Interviewer: The target is an RHS Repeat protein from Pseudomonas: MTIVNPYGRKTTYHFQFIQGIKYITSIEGEPSPNCPSSNSTFTYDDQGLLTSKRDNNGNLTTYQYSARGLETSRTEAAGTPQARTITTDWHPTLFLPVQVSEPGRITRYQYDAEGRKTGETVTTR

The starting binder is a nanobody: QVQLVETGGGLVQPGGSLRLSCTASGYAFPDYVDNWVRQAPGKGLEWLSGIKYMGGDTYYVDSVKGRFTISRDNAKNTLYLQMNSLQPDDTAVYFCARSVGDSFYGGPLMYWGQGTQVTVSS

Predicted structure:
């Protein structure tokens, strides 16, 4: 499956079926001003949630989820000494992050009753 | 189960309007871009528009600027495309697609809907 962007660049998507649903397993030639080719591979669990991404440089990111299917953590540079973990706390009923925590930085989000963002606070260390 | 489902396609006369919807279920990420992509008969896929979830920033390909408007309802986890001044060239299957953690519109589109047909004809 191939997409041609407005600049004539092609991106090729490879997929597999899991329980009759199509999932993208690799991407080749992503459109980018500074990347003439960018190849990524992806893995999924049996519910279709993304479990890993390996980028063009071989860097691995892994993902974990709540029972609602919401990403609660990701670990960048997984399996290396440079691994860093980012965690997310979620609104109790809406698909909205209320806090994202990363090394040295916490971002908190506020929302109105319709789910529109009304504020954002960043705390660094 | 992870899904994106498009609705709102149909037959419309030239100059008419349609509003497409795309509802996401079964997953969420703290950083994503939602996109509309179309495929005309016998043609390749064409990226049309994107919207960043948290900032609400939007981006459009030139051929649809001023005619199409992308928007989101965060409480319903639903993406919209308002299409005005439709012409026969806009006839296509329209897909919603989601990329994760990317700063580029039209970046890696990791989740795709099944598509909805839009036909513009007299």
């Amino acid at each position: 499956m191939t997409i041609v962007n407005p600049y004539g660049r092609k991106t090729t998507y490879h997929f597999q079926f899991i329980q009759g649903i199509k999932y993208i397993t690799s991407i080749e030639g992503e459109p980018s001003p500074n990347c003439p080719s960018s190849n990524s591979t992806f893995t999924y669990d049996d519910q279709g949630l993304l479990t890993s991404k390996r980028d063009n440089n071989g860097n691995l990111t892994t993902y974990q989820y709540s029972a609602r299917g919401l990403e609660t953590s990701r670990t960048e540079a997984a399996g290396t000494p440079q691994a860093r973990t980012i965690t997310t706390d979620w609104h109790p009923t809406l698909f909205l992050p209320v806090q994202v925590s990363e090394p040295g930085r916490i971002t908190r989000y506020q929302y109105d009753a319709e789910g529109r963002k009304t504020g954002e606070t960043v705390t660094t260390r | 189960q992870v899904q994106l489902v498009e609705t709102g396609g149909g037959l419309v006369q030239p100059g008419g309007s349609l509003r497409l919807s795309c509802t996401a279920s079964g997953y969420a990420f703290p950083d994503y871009v939602d996109n509309w992509v179309r495929q005309a008969p016998g043609k390749g896929l064409e990226w049309l528009s994107g919207i960043k979830y948290m900032g609400g920033d939007t981006y459009y390909v030139d051929s649809v600027k001023g005619r199409f408007t992308i928007s989101r309802d965060n409480a319903k986890n639903t993406l919209y495309l308002q299409m005005n001044s439709l012409q026969p060239d806009d006839t296509a299957v329209y897909f919603c697609a989601r990329s994760v953690g990317d700063s580029f519109y039209g970046g890696p589109l990791m989740y795709w809907g099944q598509g909805t047909q839009v036909t513009v004809s007299s």

Where do they meet?

Designer: Binder CDR1 and CDR2 sit around target E71, W90 and P97, while CDR3 and nearby framework cover target I3, Y13, F42 and Y44. Numbering runs sequentially along each chain, without an antibody scheme. All structures and binding effects here are predicted, and none is measured.

Interviewer: Each step is compared with the reference, the best design so far. What does D31->F/M110->I do?

Designer: It is computed to be favorable and becomes the reference. In CDR1, position 31 trades a salt bridge with target R74 for packing against target V100. In CDR3, isoleucine keeps target F42 and exchanges L50 for Y44. Either substitution could be responsible.

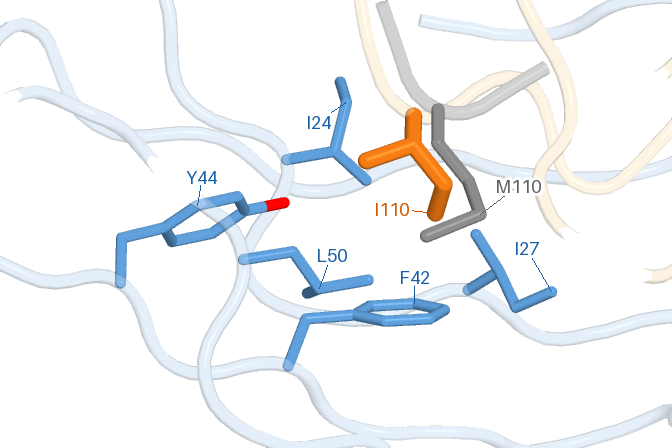
M110->I, old side chain gray and new orange, with target F42, Y44 and L50 in blue. In every panel, a dashed line is a polar contact in that particular model; only those that persist from model to model count as bonds in the text.

Interviewer: What about G107->P/L109->F in CDR3?

Designer: That is expected to hurt badly. Proline meets target T11, and phenylalanine adds target I3 while keeping the Y13 contacts. The added packing doesn't explain the loss; stiffness or bulk may strain the loop.

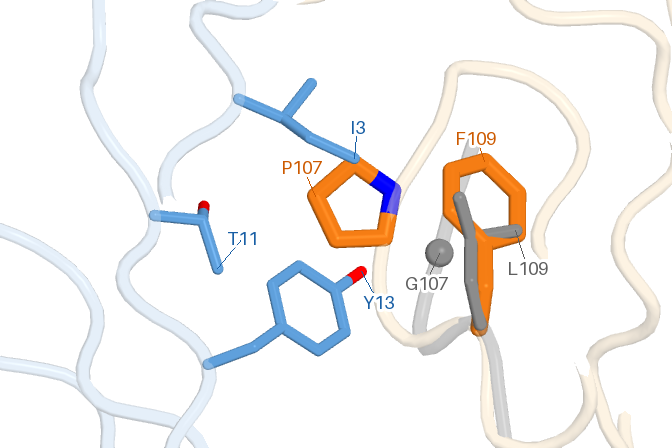
G107->P/L109->F with target I3, T11 and Y13.

Interviewer: And F29->S in CDR1?

Designer: It is expected to help, and joins the reference. The ring lies against target Y65 and E71, whereas serine hydrogen-bonds to E71. Binder Y27 also gains target L49, and binder P30 shifts from target E71 to P97 and V100, suggesting that a small residue lets the loop settle.

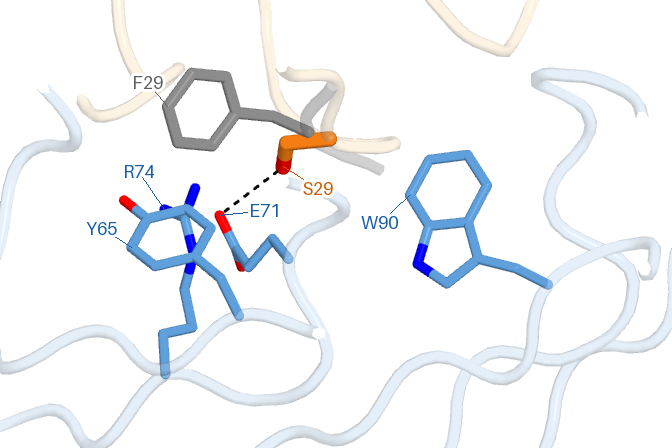
F29->S beside target Y65 and E71.

Interviewer: What happens with F31->D?

Designer: This is computed to be strongly unfavorable. Aspartate restores the salt bridge to target R74 but loses target I86, and binder V100 loses its backbone hydrogen bond to that arginine. Isolated here, phenylalanine's nonpolar packing appears worth more than the charge pair.

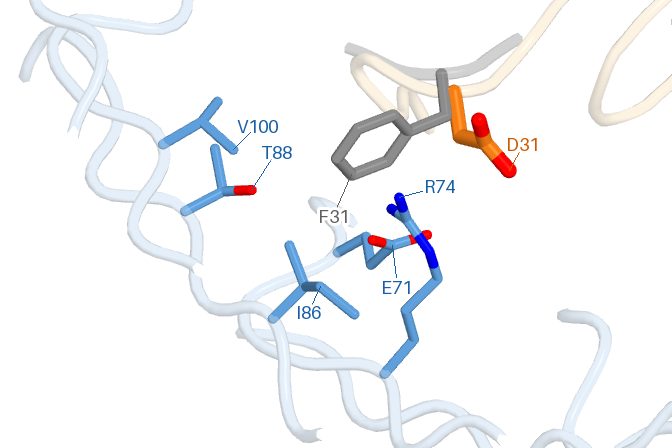
F31->D near target R74, I86 and V100.

Interviewer: How does I110->L fare?

Designer: It is computed to be neutral, so isoleucine stays. Leucine keeps target F42 and swaps Y44 for I24 and L50, apparently an even trade. The salt bridge from binder D102 to target K53 disappears without evident cost.

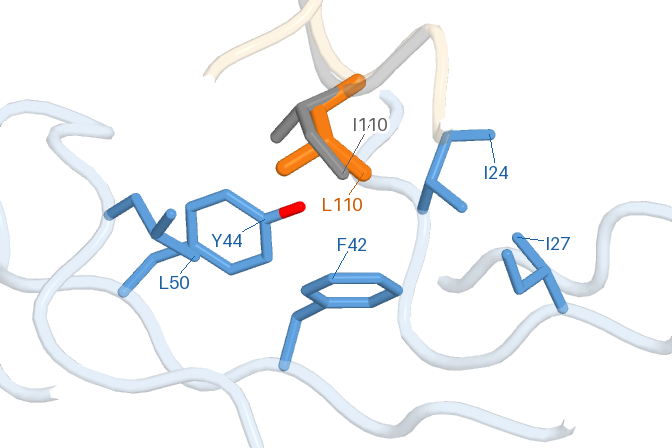
I110->L among target I24, F42, Y44 and L50.

Interviewer: And M54->L/G107->P?

Designer: Together they are expected to hurt. In CDR2, leucine keeps target Y109 but loses P97, while position 107 still only grazes target Y13. Shorter reach or a stiffer CDR3 could be the cause.

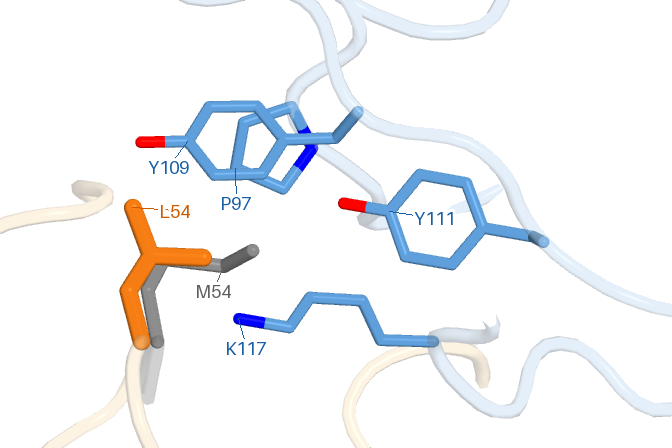
M54->L with target P97 and Y109.

Interviewer: What of Y53->R/L109->F?

Designer: The pair is computed to be unfavorable. Arginine in CDR2 preserves the hydrogen bond to target F95's backbone but loses tyrosine's packing against P97. Phenylalanine again adds target I3, and binder CDR3 loses contacts elsewhere, so the blame can't be assigned.

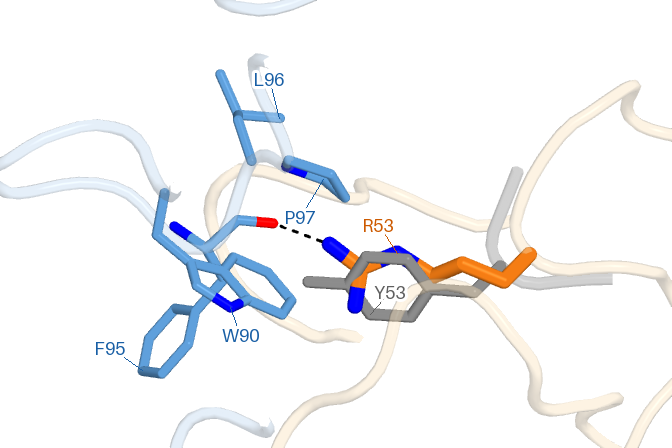
Y53->R beside target F95 and P97.

Interviewer: How about A28->L/Y105->M?

Designer: That is expected to hurt. Leucine in CDR1 reaches target F95 but loses alanine's backbone hydrogen bond with G69. In CDR3, methionine hardly meets target P6 and Y7, where tyrosine rests. Either loss might matter.

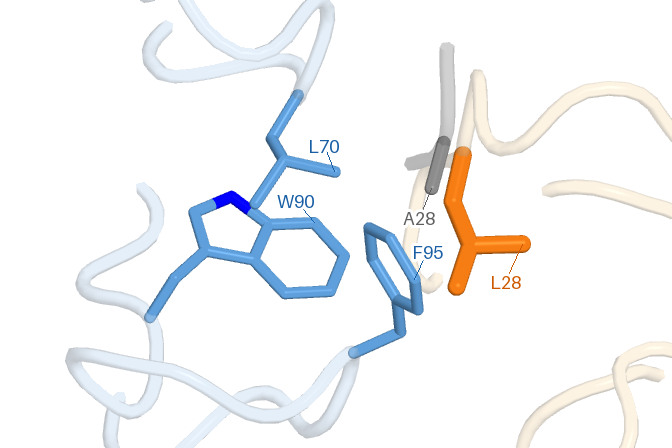
A28->L near target L70, W90 and F95.

Interviewer: And F104->L?

Designer: It is expected to make little difference, and the reference stands. Neither side chain at this CDR3 position holds a lasting contact with the target.

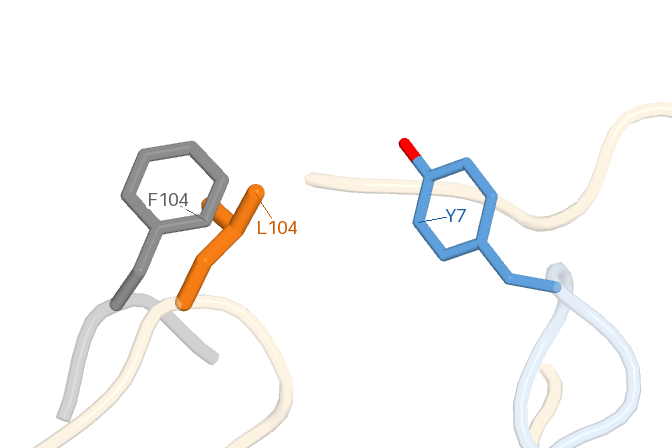
F104->L with target Y7.

Interviewer: What does S29->Y/P30->Y do?

Designer: It is computed to be very unfavorable. The tyrosines hydrogen-bond to target Y65 and Y109, but serine's bond to target E71 goes, as does proline's packing against target T88 and W90. Two large rings probably displace a closely fitted loop, despite their new contacts.

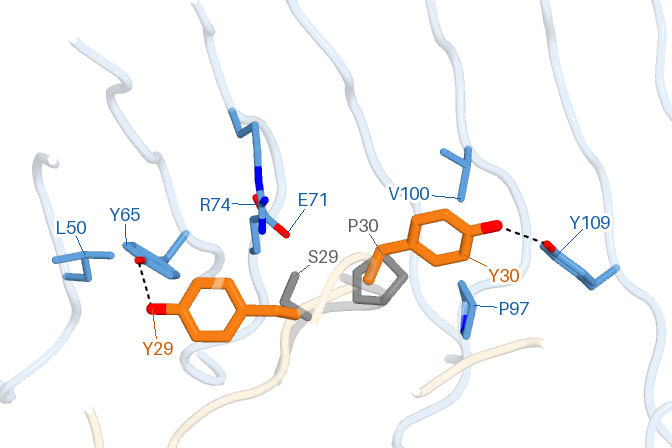
S29->Y/P30->Y among target Y65, E71, P97 and Y109.

Interviewer: And Y27->F/S29->R, also in CDR1?

Designer: These are expected to hurt considerably. Position 27 largely withdraws from target L49. Arginine forms a salt bridge with target E71 but approaches the positive R74, and binder P30 loses target P97 and V100. Repulsion and bulk may outweigh the bridge.

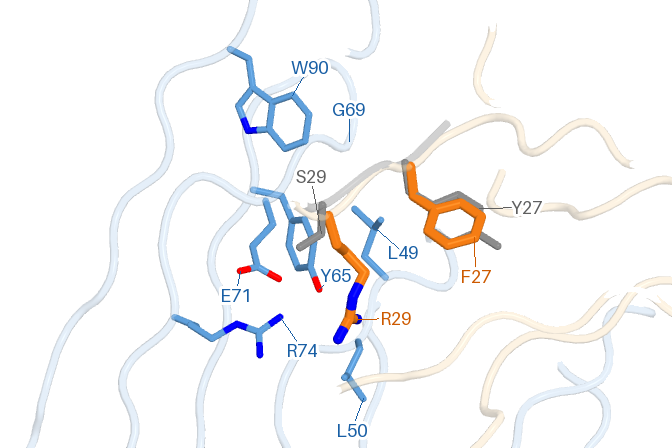
Y27->F/S29->R with target L49, E71 and R74.

Interviewer: How does F31->D/Y105->F compare?

Designer: It is computed to be unfavorable. Aspartate again trades target I86 for the R74 salt bridge, and position 105, without its hydroxyl, leaves target P6 and Y7. The contacts don't explain why the pair costs less than F31->D alone.

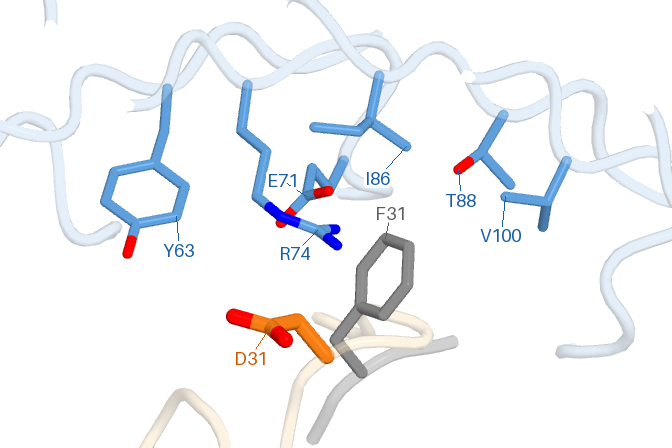
F31->D beside target R74 and I86.

Interviewer: What about G26->Y/M54->W?

Designer: The combination is expected to hurt. Tyrosine in CDR1 lies against target R68 and G69, which glycine only brushes. Tryptophan keeps methionine's partners, adds target Y111 and K117, and hydrogen-bonds to target Y109. These gains leave the outcome unexplained.

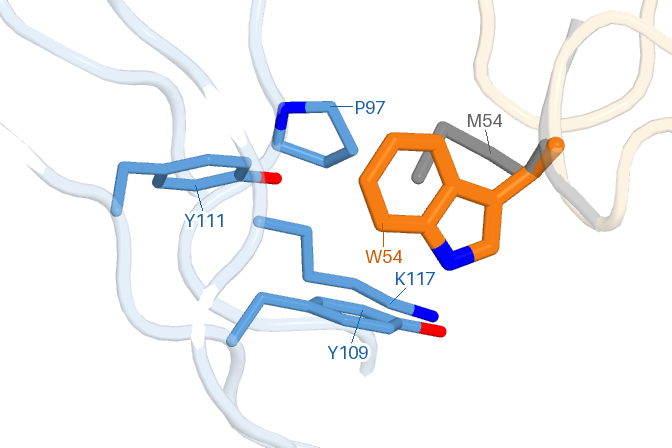
M54->W among target P97, Y109, Y111 and K117.

Interviewer: And Y111->L in the binder's CDR3?

Designer: This substitution is computed to be unfavorable. Tyrosine rests against target Y44 and hydrogen-bonds to the backbone of L50; leucine does neither. Binder I110 also loses target Y44, so the ring may help position its neighbor.

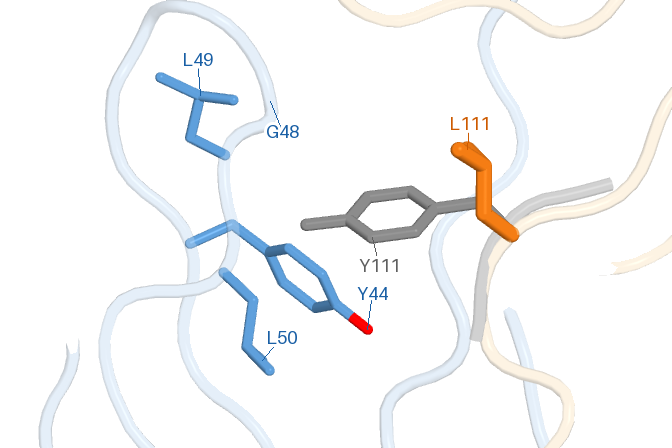
Binder Y111->L beside target Y44 and L50.

Interviewer: What happens with I110->M?

Designer: Essentially no change is expected, and isoleucine stays. Methionine keeps target F42 and touches I24 instead of Y44. Since this restores the starting residue, the first step's gain likely comes from D31->F.

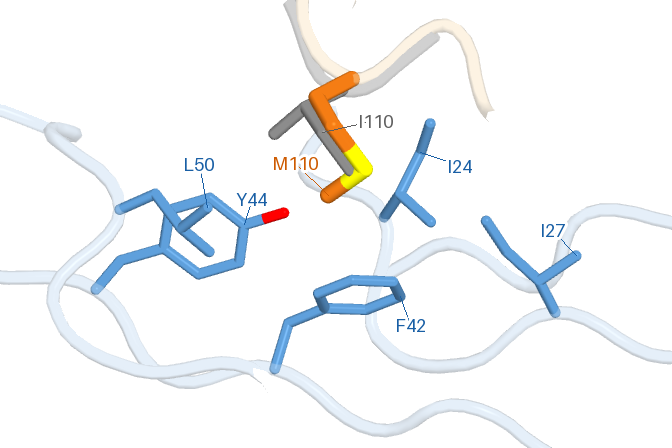
I110->M with target I24, F42 and Y44.

Interviewer: And P30->G?

Designer: It is expected to hurt. Proline nestles among target T88, W90, P97 and V100, while glycine only skims W90 and P97. Removing the ring probably sacrifices both packing and loop rigidity.

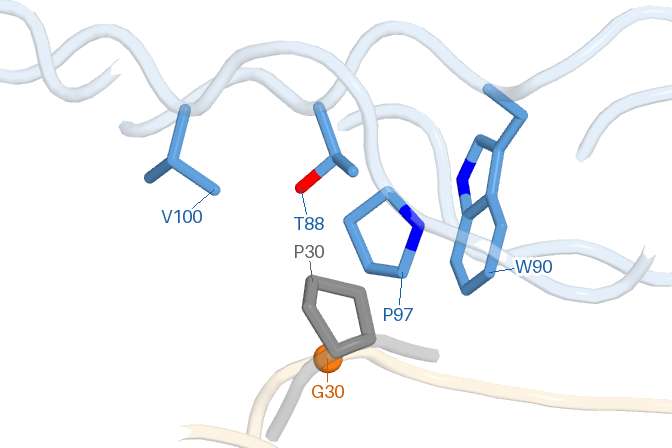
P30->G among target T88, W90, P97 and V100.

Interviewer: How about D102->Y/Y111->L?

Designer: That is computed to be highly unfavorable. Binder position 102 loses its salt bridge to target K53, and leucine again gives up target Y44 and L50. The cost exceeds that of Y111->L alone, implicating D102->Y, though perhaps not through the bridge, which I110->L loses harmlessly.

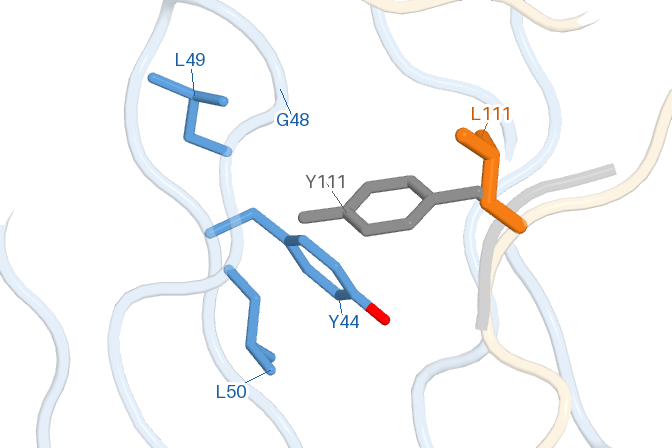
Binder Y111->L with target Y44, G48, L49 and L50.

Interviewer: And Y111->V?

Designer: Valine is expected to hurt. It holds neither target Y44 nor L50, and binder I110 again slips off Y44. As with leucine, being nonpolar seems insufficient to replace tyrosine's ring and hydroxyl.

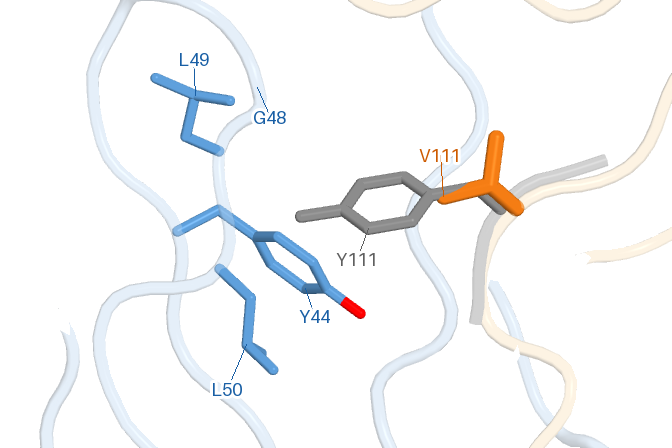
Binder Y111->V near target Y44 and L50.

Interviewer: Which design comes out best overall?

Designer: The one carrying F29->S/D31->F/M110->I. It is computed to be far more favorable than the start, with moderate confidence in its predicted interface. Its sequence is: QVQLVETGGGLVQPGGSLRLSCTASGYASPFYVDNWVRQAPGKGLEWLSGIKYMGGDTYYVDSVKGRFTISRDNAKNTLYLQMNSLQPDDTAVYFCARSVGDSFYGGPLIYWGQGTQVTVSS

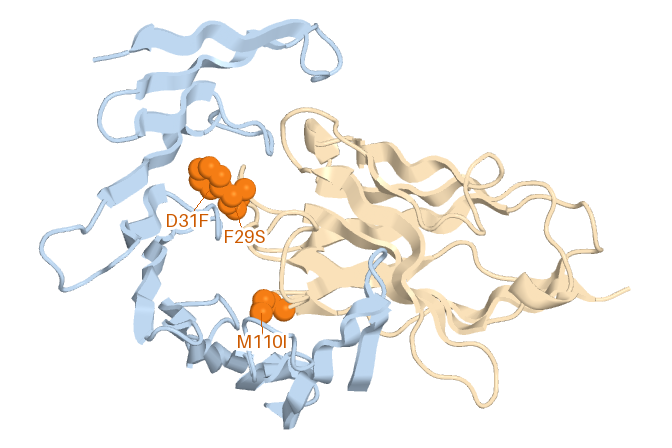
The final complex, target pale blue and binder pale orange, with the side chains changed by F29->S/D31->F/M110->I as orange spheres.

Interviewer: What does this target want from a binder?

Designer: The predictions favor a closely fitted CDR1: a small hydrogen-bonding residue at 29 for target E71, proline at 30 against target W90 and P97, and phenylalanine at 31 across target R74 and I86. In CDR3 they favor tyrosine at 111 for target Y44 and L50, while 110 accepts isoleucine, leucine or methionine against target F42.

They also lean toward keeping binder A28, Y53, M54, D102, Y105, G107 and L109, though that evidence comes only from paired substitutions. They disfavor bulk at 29, glycine at 30, aspartate at 31 and aliphatic residues at 111. On this surface, extra contacts or a new salt bridge don't by themselves improve predicted binding.